The target is DnaG, annotated as a DNA primase, from the archaeon Nanoarchaeum equitans. The site combines helix, strand and loop residues, and the binder is a 122-residue nanobody.

Target sequence: MAKFAPVQYKYIIKAEFEIDGIVDREDIIGAIFGQTEGLLGMELDLRELQKQGKLGRIEVEYKRVGNKTIGTITIPTSLKAVETSLIAAAIETVDRVGPAKARFRVKEIVDVRSSKREYIRNRAKELFVQLLSKTAPDIEELRRELEEAYYSKQLIEYGEEKLPAGPLVEKSDEIILVEGRADVVNLVKHGILNVLGMNGINIPKSVVELSKRKKVTLFIDGDRGGELVLRNLLAAGADIDYVAVAPPGREVEELTNKEILKALKSKIPLEQYIKNLRISINNDENKEKYKELLSKVFDTKKAIVFDEQFNIIDEKPLEEIDKLPSAYGIAIDKILDNETYAKIKGKYQLILALDSNVNAQERVITLKDIQ

Starting nanobody: EVQLVESGGGVVQPGGSLRLSCAASGFSFSSYYLYWYRQAAGIERELIASISRGGETNYVDSVKGRFTISRDNSENTMYLQMNSLRAEDTGLYYCAAKSYTYGKNPQWYEYWGQGTLVTVSS

The predicted pose of the binder on its target:
């Protein structure tokens, strides 16, 4: 058995039950596991969570009262409040124990480490409202809905278009402009309160007018969609001062606090951003060399490493890709996936591949990019 | 074929004793909750005793202290020991076995015997 540290539980779920019959303790526990199976997906499956040590032993106390079994269960968990509340709600769906009808009701979720009762109550109420929906929602979607409901109360509406905004958008001399409501919610969640969102593909007149009065930093996604937003803003006559870009392939709405702060600190003047785009386009002078290297590796099941002059240094079968030396670049005869990237991360500045499923920190050029 | 067969019924004087048996074939009692029901003339069938898979027992008030339910999983048989019988214990006695399986395709299993007659009269 692997040695591990004692599990530190964060929350304890306490629920009451009434069962219309005399049942064994093992069947109470079995019903909880059996009737919640598949409701919350694999990541929140109670058996899997218990195997991982994230869910403690289910403790059951009960009495026989006539032909009924009445009692309580206690479930410790090391999960966060949202996941704990989802599990608690799933337990209330248990309606049979063995051959008997049953009713479960969560009485409370206790914070073992800190006393934040009001926060937990609010989150649990939000979770109940969403679970009253008749569909089995995606758990990541449900998590986002709970957070959106909480932080949406801090948003205001700006302009005739009723744009989503942080509460300081009017008072601040500087505005962070983002594409949509989900981005606004995420920035407000992380304490950025001078943020303004746009609803849809048309550039709102209120945004254009505001941009002429205040300093505007456009905070865009790390893909081609972000560049399109900038072009549309400029065509509409908006006065954008700075551009901040999410990490490559990342959306502003999904960024962590650290990523948001880093991107905003790394903002650049609009003129410099446009210049950088033109420099990237002008890298076409190496385009024929990229084509040549990809052609050499195509359908060979090999990888080729090369120097800054695009001279081949080494080549090996894809199975031995981890044995290739570090170099300026690598060309591979496959789609860049997470497994392959893990083997080459940090060894090269440039990756040439057939296609990519990965948001690599290095520059990736695919067949689609050089057609 | 799945069957439950009761036996041991008969005519007995008030204050007497009987022992009913219920034998299962075609399945194992070990996964089932087991029950004795009683039906007097003109009355709905009533649950009088139950025993869980783990041996936990329960009785209706009218038979507490007089009747004892038990099970022998190795012989696939359930018993009802009836002592201090009264005229109102007259009726048709049924055994039942019930189980519920959880998961993706939940299944309810419920089997009944044909009954054995108990008559308490002088």
């Amino acid at each position: 058995m692997a040695k591990f540290a004692p599990v530190q539980y964060k929350y304890i779920i306490k629920a009451e039950f009434e069962i219309d019959g005399i049942v064994d303790r093992e069947d109470i526990i079995g019903a909880i596991f059996g009737q919640t199976e598949g409701l919350l997906g694999m990541e929140l499956d109670l058996r899997e969570l218990q195997k991982q040590g994230k869910l403690g032993r289910i403790e059951v106390e009960y009495k026989r009262v006539g032909n009924k079994t009445i009692g309580t269960i206690t479930i410790p968990t090391s999960l966060k409040a949202v996941e704990t509340s989802l599990i608690a709600a799933a337990i209330e769906t248990v309606d049979r124990v063995g051959p008997a009808k049953a009713r479960f009701r969560v009485k409370e979720i206790v914070d073992v480490r800190s006393s934040k009762r009001e926060y937990i109550r609010n989150r649990a109420k939000e979770l109940f409202v969403q679970l009253l929906s008749k569909t089995a929602p995606d758990i990541e979607e449900l998590r986002r809905e709970l957070e959106e409901a909480y932080y949406s109360k801090q948003l205001i509406e700006y302009g005739e278009e009723k744009l989503p905004a942080g509460p300081l958008v009017e008072k601040s001399d500087e505005i962070i402009l983002v594409e949509g409501r989900a981005d606004v919610v995420n920035l407000v969640k992380h304490g950025i309160l001078n943020v303004l969102g746009m609803n849809g593909i048309n550039i709102p007149k209120s945004v254009v007018e505001l941009s002429k009065r205040k300093k505007v930093t456009l905070f865009i996604d790390g893909d081609r969609g972000g560049e399109l937003v900038l072009r549309n803003l400029l065509a509409a006559g908006a006065d954008i001062d700075y551009v901040a870009v999410a990490p490559p392939g990342r959306e502003v709405e999904e960024l962590t606090n650290k990523e948001i702060l880093k991107a905003l600190k790394s903002k650049i003047p609009l003129e410099q951003y446009i210049k950088n785009l033109r420099i990237s386009i002008n890298n076409d002078e190496n385009k024929e060399k990229y084509k040549e290297l990809l052609s050499k590796v195509f359908d060979t099941k090999k990888a080729i490493v090369f120097d800054e002059q695009f001279n081949i240094i080494d080549e090996k079968p894809l199975e031995e890709i981890d044995k290739l030396p570090s170099a300026y670049g690598i060309a591979i005869d496959k789609i860049l996936d997470n497994e392959t990237y893990a083997k080459i991360k940090g060894k090269y500045q440039l990756i040439l591949a057939l296609d990519s499923n990965v948001n690599a920190q290095e520059r990736v050029i695919t067949l689609k990019d050089i057609q | 074929e799945v069957q439950l067969v009761e036996s041991g019924g008969g005519v007995v004087q008030p204050g007497g004793s009987l022992r009913l048996s219920c034998a299962a074939s075609g399945f194992s009692f070990s996964s089932y909750y087991l029950y004795w029901y009683r039906q007097a003339a003109g009355i709905e069938r009533e649950l009088i005793a139950s025993i869980s898979r783990g041996g936990e027992t329960n009785y209706v008030d009218s038979v507490k202290g007089r009747f004892t339910i038990s099970r022998d999983n190795s012989e696939n048989t359930m018993y009802l020991q009836m002592n201090s019988l009264r005229a109102e214990d007259t009726g048709l006695y049924y055994c039942a076995a019930k189980s519920y399986t959880y998961g993706k395709n939940p299944q309810w299993y419920e089997y009944w015997g044909q009954g054995t007659l108990v008559t308490v009269s002088s």

Numbering runs sequentially along each chain, not by an antibody scheme. All structures and outcomes here are computed rather than measured, so read every effect on binding as a prediction.

At the start, the nanobody's Y33 in CDR1 lies against target V23, D27 and P99. CDR2 meets target I22, D24, D27, R64 and N67, while CDR3 covers the helix around A31 and the loop from R96 to P99. Each mutant is compared with the reference, the best design so far.

Q: What follows from changing E to Y at position 56 in CDR2 and W to L at position 108 in CDR3?

A: The mutant is predicted to bind more tightly and becomes the reference. Position 56 trades a salt bridge with target R64 for packing against I22 and R64. The smaller L108 keeps contact with target P99 but not R96. The pose shifts, and binder Y102 leaves target G30. Neither change can be credited alone.

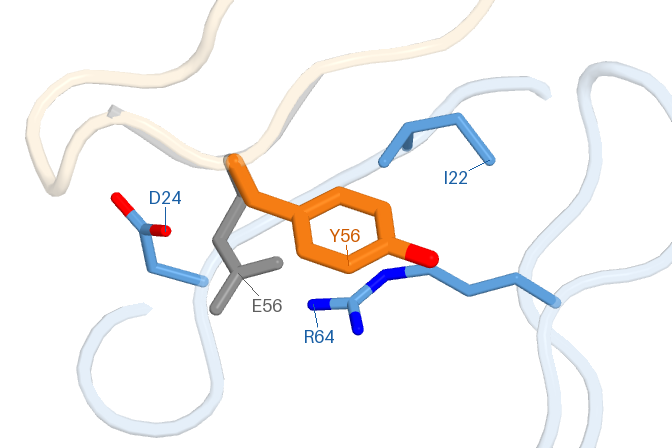
E to Y at position 56 near target I22, D24 and R64, with the old binder laid onto the new pose, the old side chain gray, the new orange and target residues blue. The close-ups each come from a single predicted structure, whose polar contacts are dashed; the description keeps to bonds found in a majority of the models.

Q: What about T to Q at position 101 and Y to N at position 109, both in CDR3?

A: Predicted binding is about the same, so the reference stays. Neither position touches the target steadily, before or after. Elsewhere, binder R53 gains a salt bridge to target E26, while binder N58 loses a hydrogen bond to the target's G66 backbone.

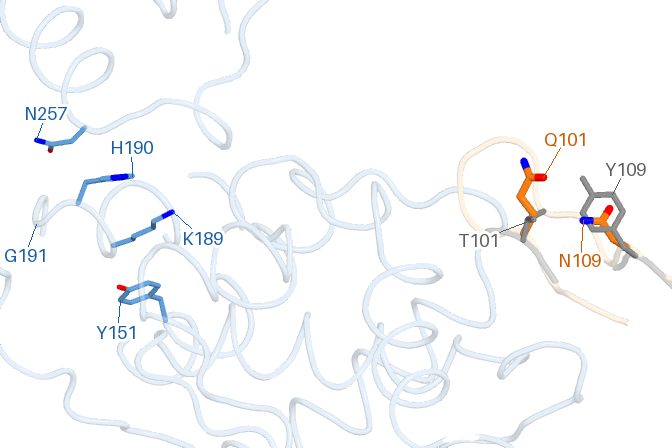
The changes at positions 101 and 109, with target Y151, K189, H190, G191 and N257.

Q: How do S to W at position 31 in CDR1 and S to W at position 50 in CDR2 fare?

A: This is a far poorer predicted binder, and it is dropped. Binder S31 has no steady contact, and S50 only grazes target I22 and N67. The mutant cannot be placed reliably, so contacts offer no explanation. Two bulky rings may be hard to accommodate, but either could be responsible.

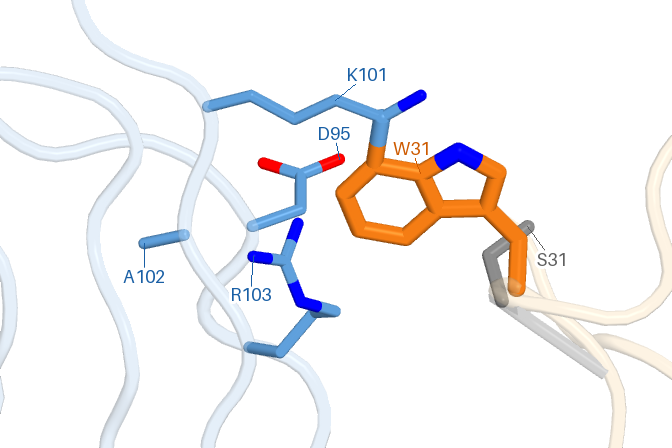
S to W at position 31, with target D95, K101, A102 and R103 and the old binder laid onto the new pose.

Q: What happens with S to T at position 50 and Y to E at position 56?

A: The pair is predicted to stabilize the complex and is carried forward. Threonine, like serine, only brushes target I22 and N67. In a shifted pose, E56 gives up tyrosine's packing and restores the salt bridge to target R64, despite lying near the negatively charged target D24. This suggests the earlier gain may not depend on tyrosine, though neither mutant isolates it.

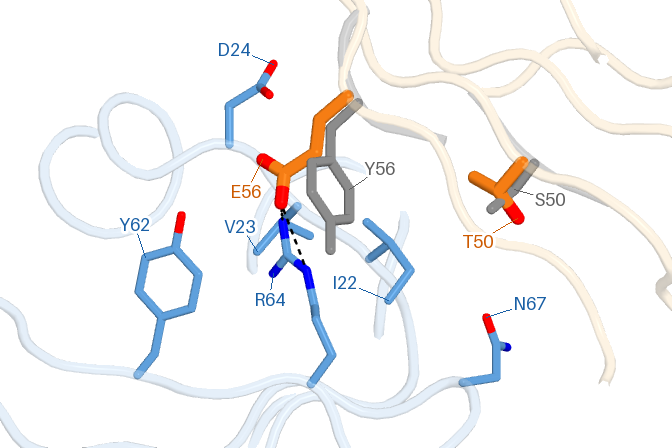
S to T at position 50 and Y to E at position 56, with target I22, D24, R64 and N67.

Q: What does T to Y at position 50 do alone?

A: It is predicted to destabilize the complex, so threonine stays. Tyrosine lies against target I22 and hydrogen-bonds to its backbone, but the pose moves, and binder N58 switches its hydrogen bond from the target's G66 backbone to N67. In this background, accommodating the ring may cost more than its contacts return.

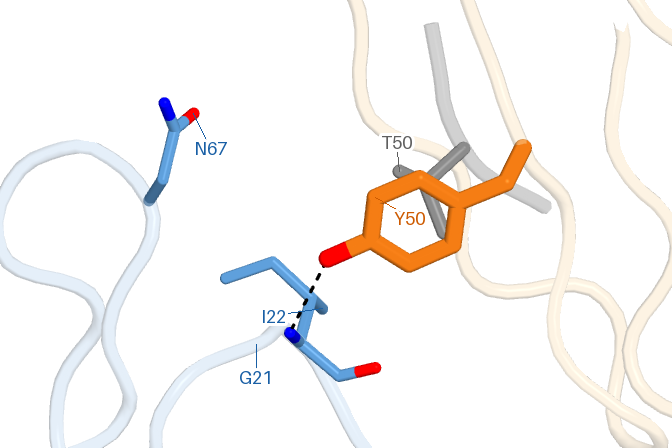
T to Y at position 50, with target G21, I22 and N67.

Q: What comes of S to N at position 31 with T to S at position 50?

A: The mutant is predicted to bind slightly more weakly and is set aside. Position 31 still lacks a steady contact, position 50 still grazes target I22 and N67, and binder N58 gains a hydrogen bond to N67. These contacts do not explain the small loss.

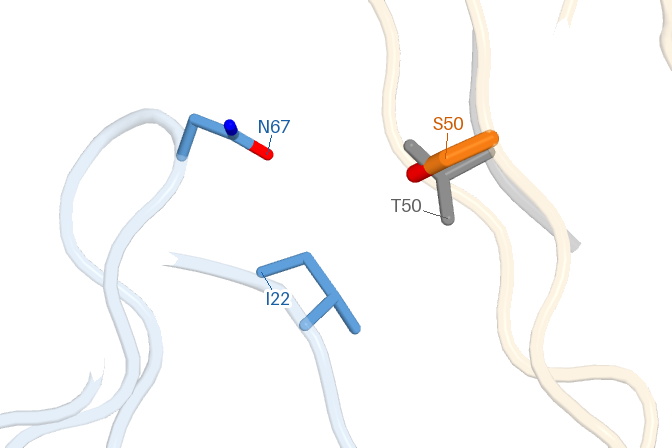
T to S at position 50, with target I22 and N67.

Q: And T to S at position 50 with T to R at position 101?

A: This is a slightly poorer predicted binder, and the reference holds. R101 finds no steady partner, S50 brushes only target I22, and binder N58 exchanges target G66 for N67. Since this mutant and the previous one share S50, threonine's extra methyl group may offer a small advantage here.

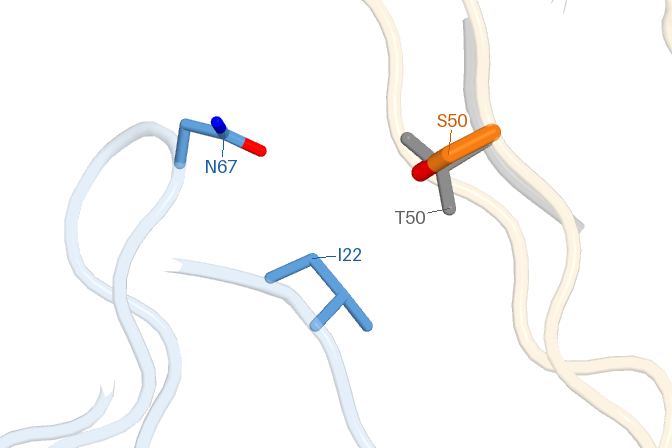
T to S at position 50, beside target I22 and N67.

Q: How does T to M at position 50 compare?

A: Predicted binding is essentially unchanged, and threonine is kept. The flexible, hydrophobic methionine rests against target I22, which threonine only grazes, but the closer contact brings no evident benefit.

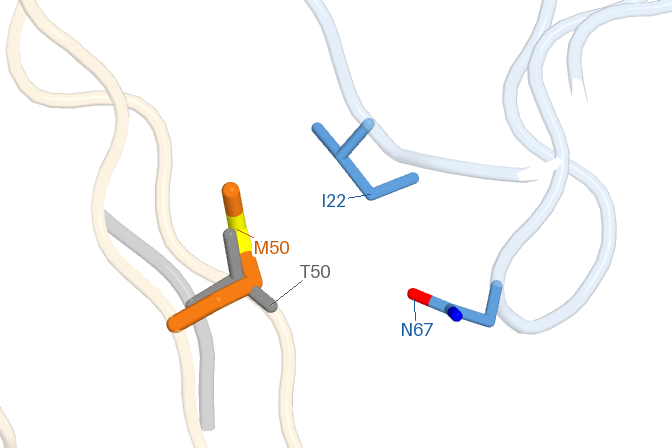
T to M at position 50, with target I22 and N67.

Q: What follows from S to T at position 52 and G to S at position 54, both in CDR2?

A: The mutant is a better predicted binder and becomes the reference. T52 keeps serine's hydrogen bond to target D24 and adds packing against I22, V23 and D24. S54 keeps glycine's backbone hydrogen bond to D24 and adds one from its side chain. Hydroxyls suit a carboxylate, and these modest enlargements plausibly improve the fit around it, though their contributions cannot be separated.

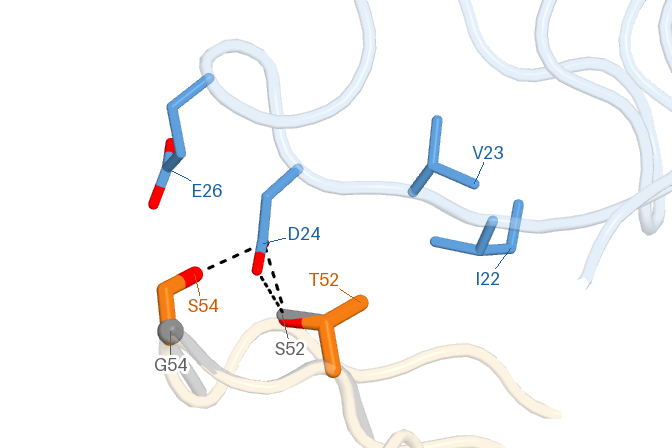
S to T at position 52 and G to S at position 54, with target I22, V23, D24 and E26.

Q: What about T to S at position 50 with L to E at position 108?

A: The complex is predicted to be about as stable, so neither change is kept. E108 replaces leucine's packing against target P99 with a salt bridge to R96, possibly an even trade. S50 has no steady contact, and binder E56 no longer sits close to target D24.

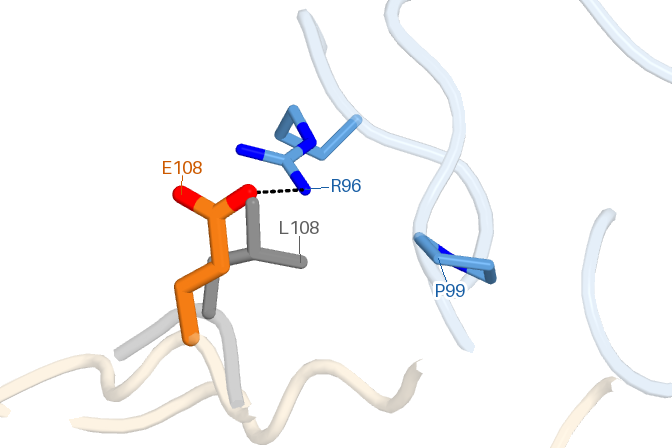
L to E at position 108, with target R96 and P99.

Q: What if N to Y at position 58 in CDR2 accompanies L to E at position 108?

A: The mutant is predicted to bind about as tightly, leaving the reference in place. Y58 lies against target I22, G66 and N67 but loses asparagine's hydrogen bond to the G66 backbone. E108 again swaps target P99 for R96, which binder Y102 now also touches.

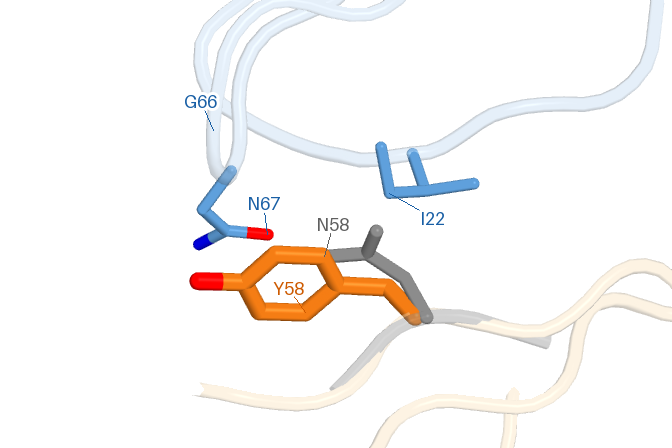
N to Y at position 58, with target I22, G66 and N67.

Q: How does L to M at position 34 in CDR1 fare with N to Y at position 58?

A: This is a comparable predicted binder and is not adopted. Neither residue at position 34 contacts the target steadily. Y58 makes the same exchange of a hydrogen bond for broader packing, perhaps of similar worth, and binder T50 settles against target I22.

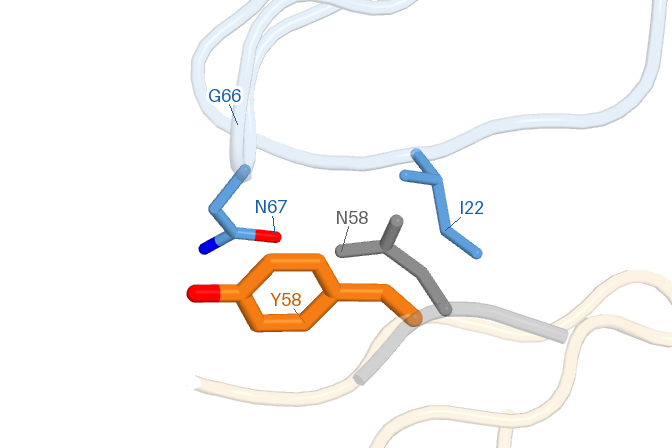
N to Y at position 58, beside target I22, G66 and N67.

Q: What results from S to T at position 28 in CDR1, T to Y at position 50 and N to Y at position 58?

A: Predicted binding hardly moves, and the reference stays. Position 28 makes no steady contact either way, and Y58 packs as before. Y50 lies against target I22 and N67, hydrogen-bonding to the I22 backbone and to N67. Its earlier penalty is not apparent, suggesting that its effect depends on neighbouring binder residues, which now differ at positions 52, 54 and 58.

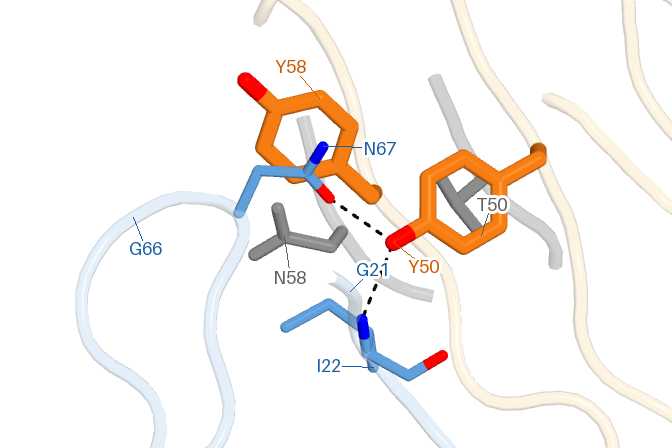
T to Y at position 50 and N to Y at position 58, with target G21, I22, G66 and N67.

Q: What about L to M at position 34, N to Y at position 58 and T to R at position 101?

A: The changes are predicted to leave stability about the same, and none is kept. Positions 34 and 101 still have no steady partners, Y58 repeats its packing, and binder T50 meets target I22. Binder E56 loses both its salt bridge to target R64 and its closeness to D24, effects that may offset each other.

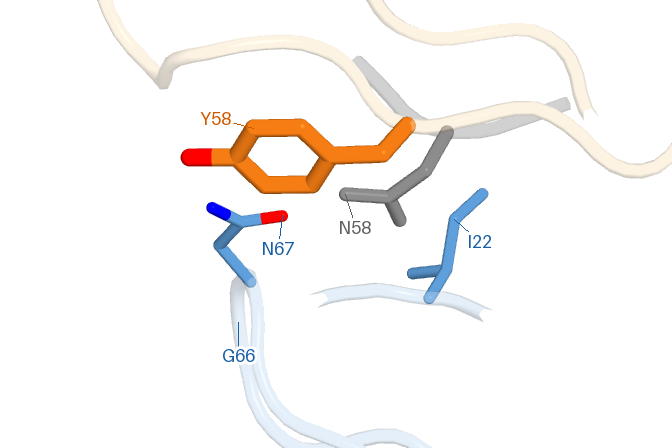
N to Y at position 58, shown with target I22, G66 and N67.

The best design overall is predicted to bind far more tightly than the start, with a confidently modelled interface. It carries S to T at positions 50 and 52, G to S at position 54 and W to L at position 108.

Final nanobody: EVQLVESGGGVVQPGGSLRLSCAASGFSFSSYYLYWYRQAAGIERELIATITRSGETNYVDSVKGRFTISRDNSENTMYLQMNSLRAEDTGLYYCAAKSYTYGKNPQLYEYWGQGTLVTVSS

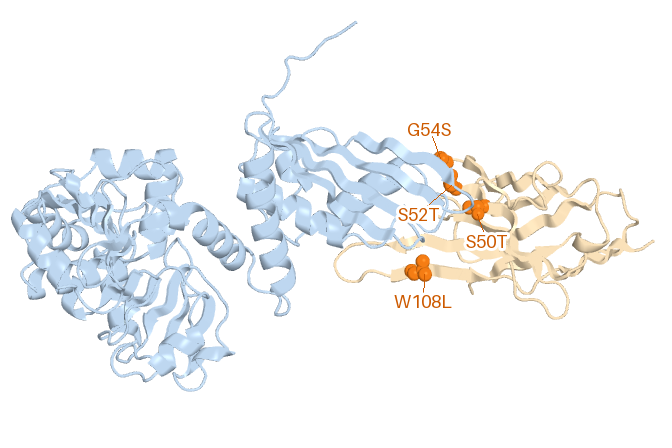
The whole final complex, with the target pale blue, the binder pale orange and side chains that differ from the start as orange spheres.

The predictions favor a CDR2 that surrounds target D24 with hydrogen bonds, using small hydroxyl side chains at positions 52 and 54, flanked by R53 and E56 pairing with target D27 and R64. Binder Y33, K98, Y100 and Y102 supply packing around target P99, its loop and the neighbouring helix, although, like R53, they are never varied.

At binder position 108, leucine against target P99 serves, and glutamate facing R96 appears comparable in combination. Position 58 likewise accepts asparagine or tyrosine, and position 50 threonine or methionine. The predictions argue against paired tryptophans at positions 31 and 50, urge caution with tyrosine alone at 50, and show no gain from mutants altering positions that lack a steady target contact.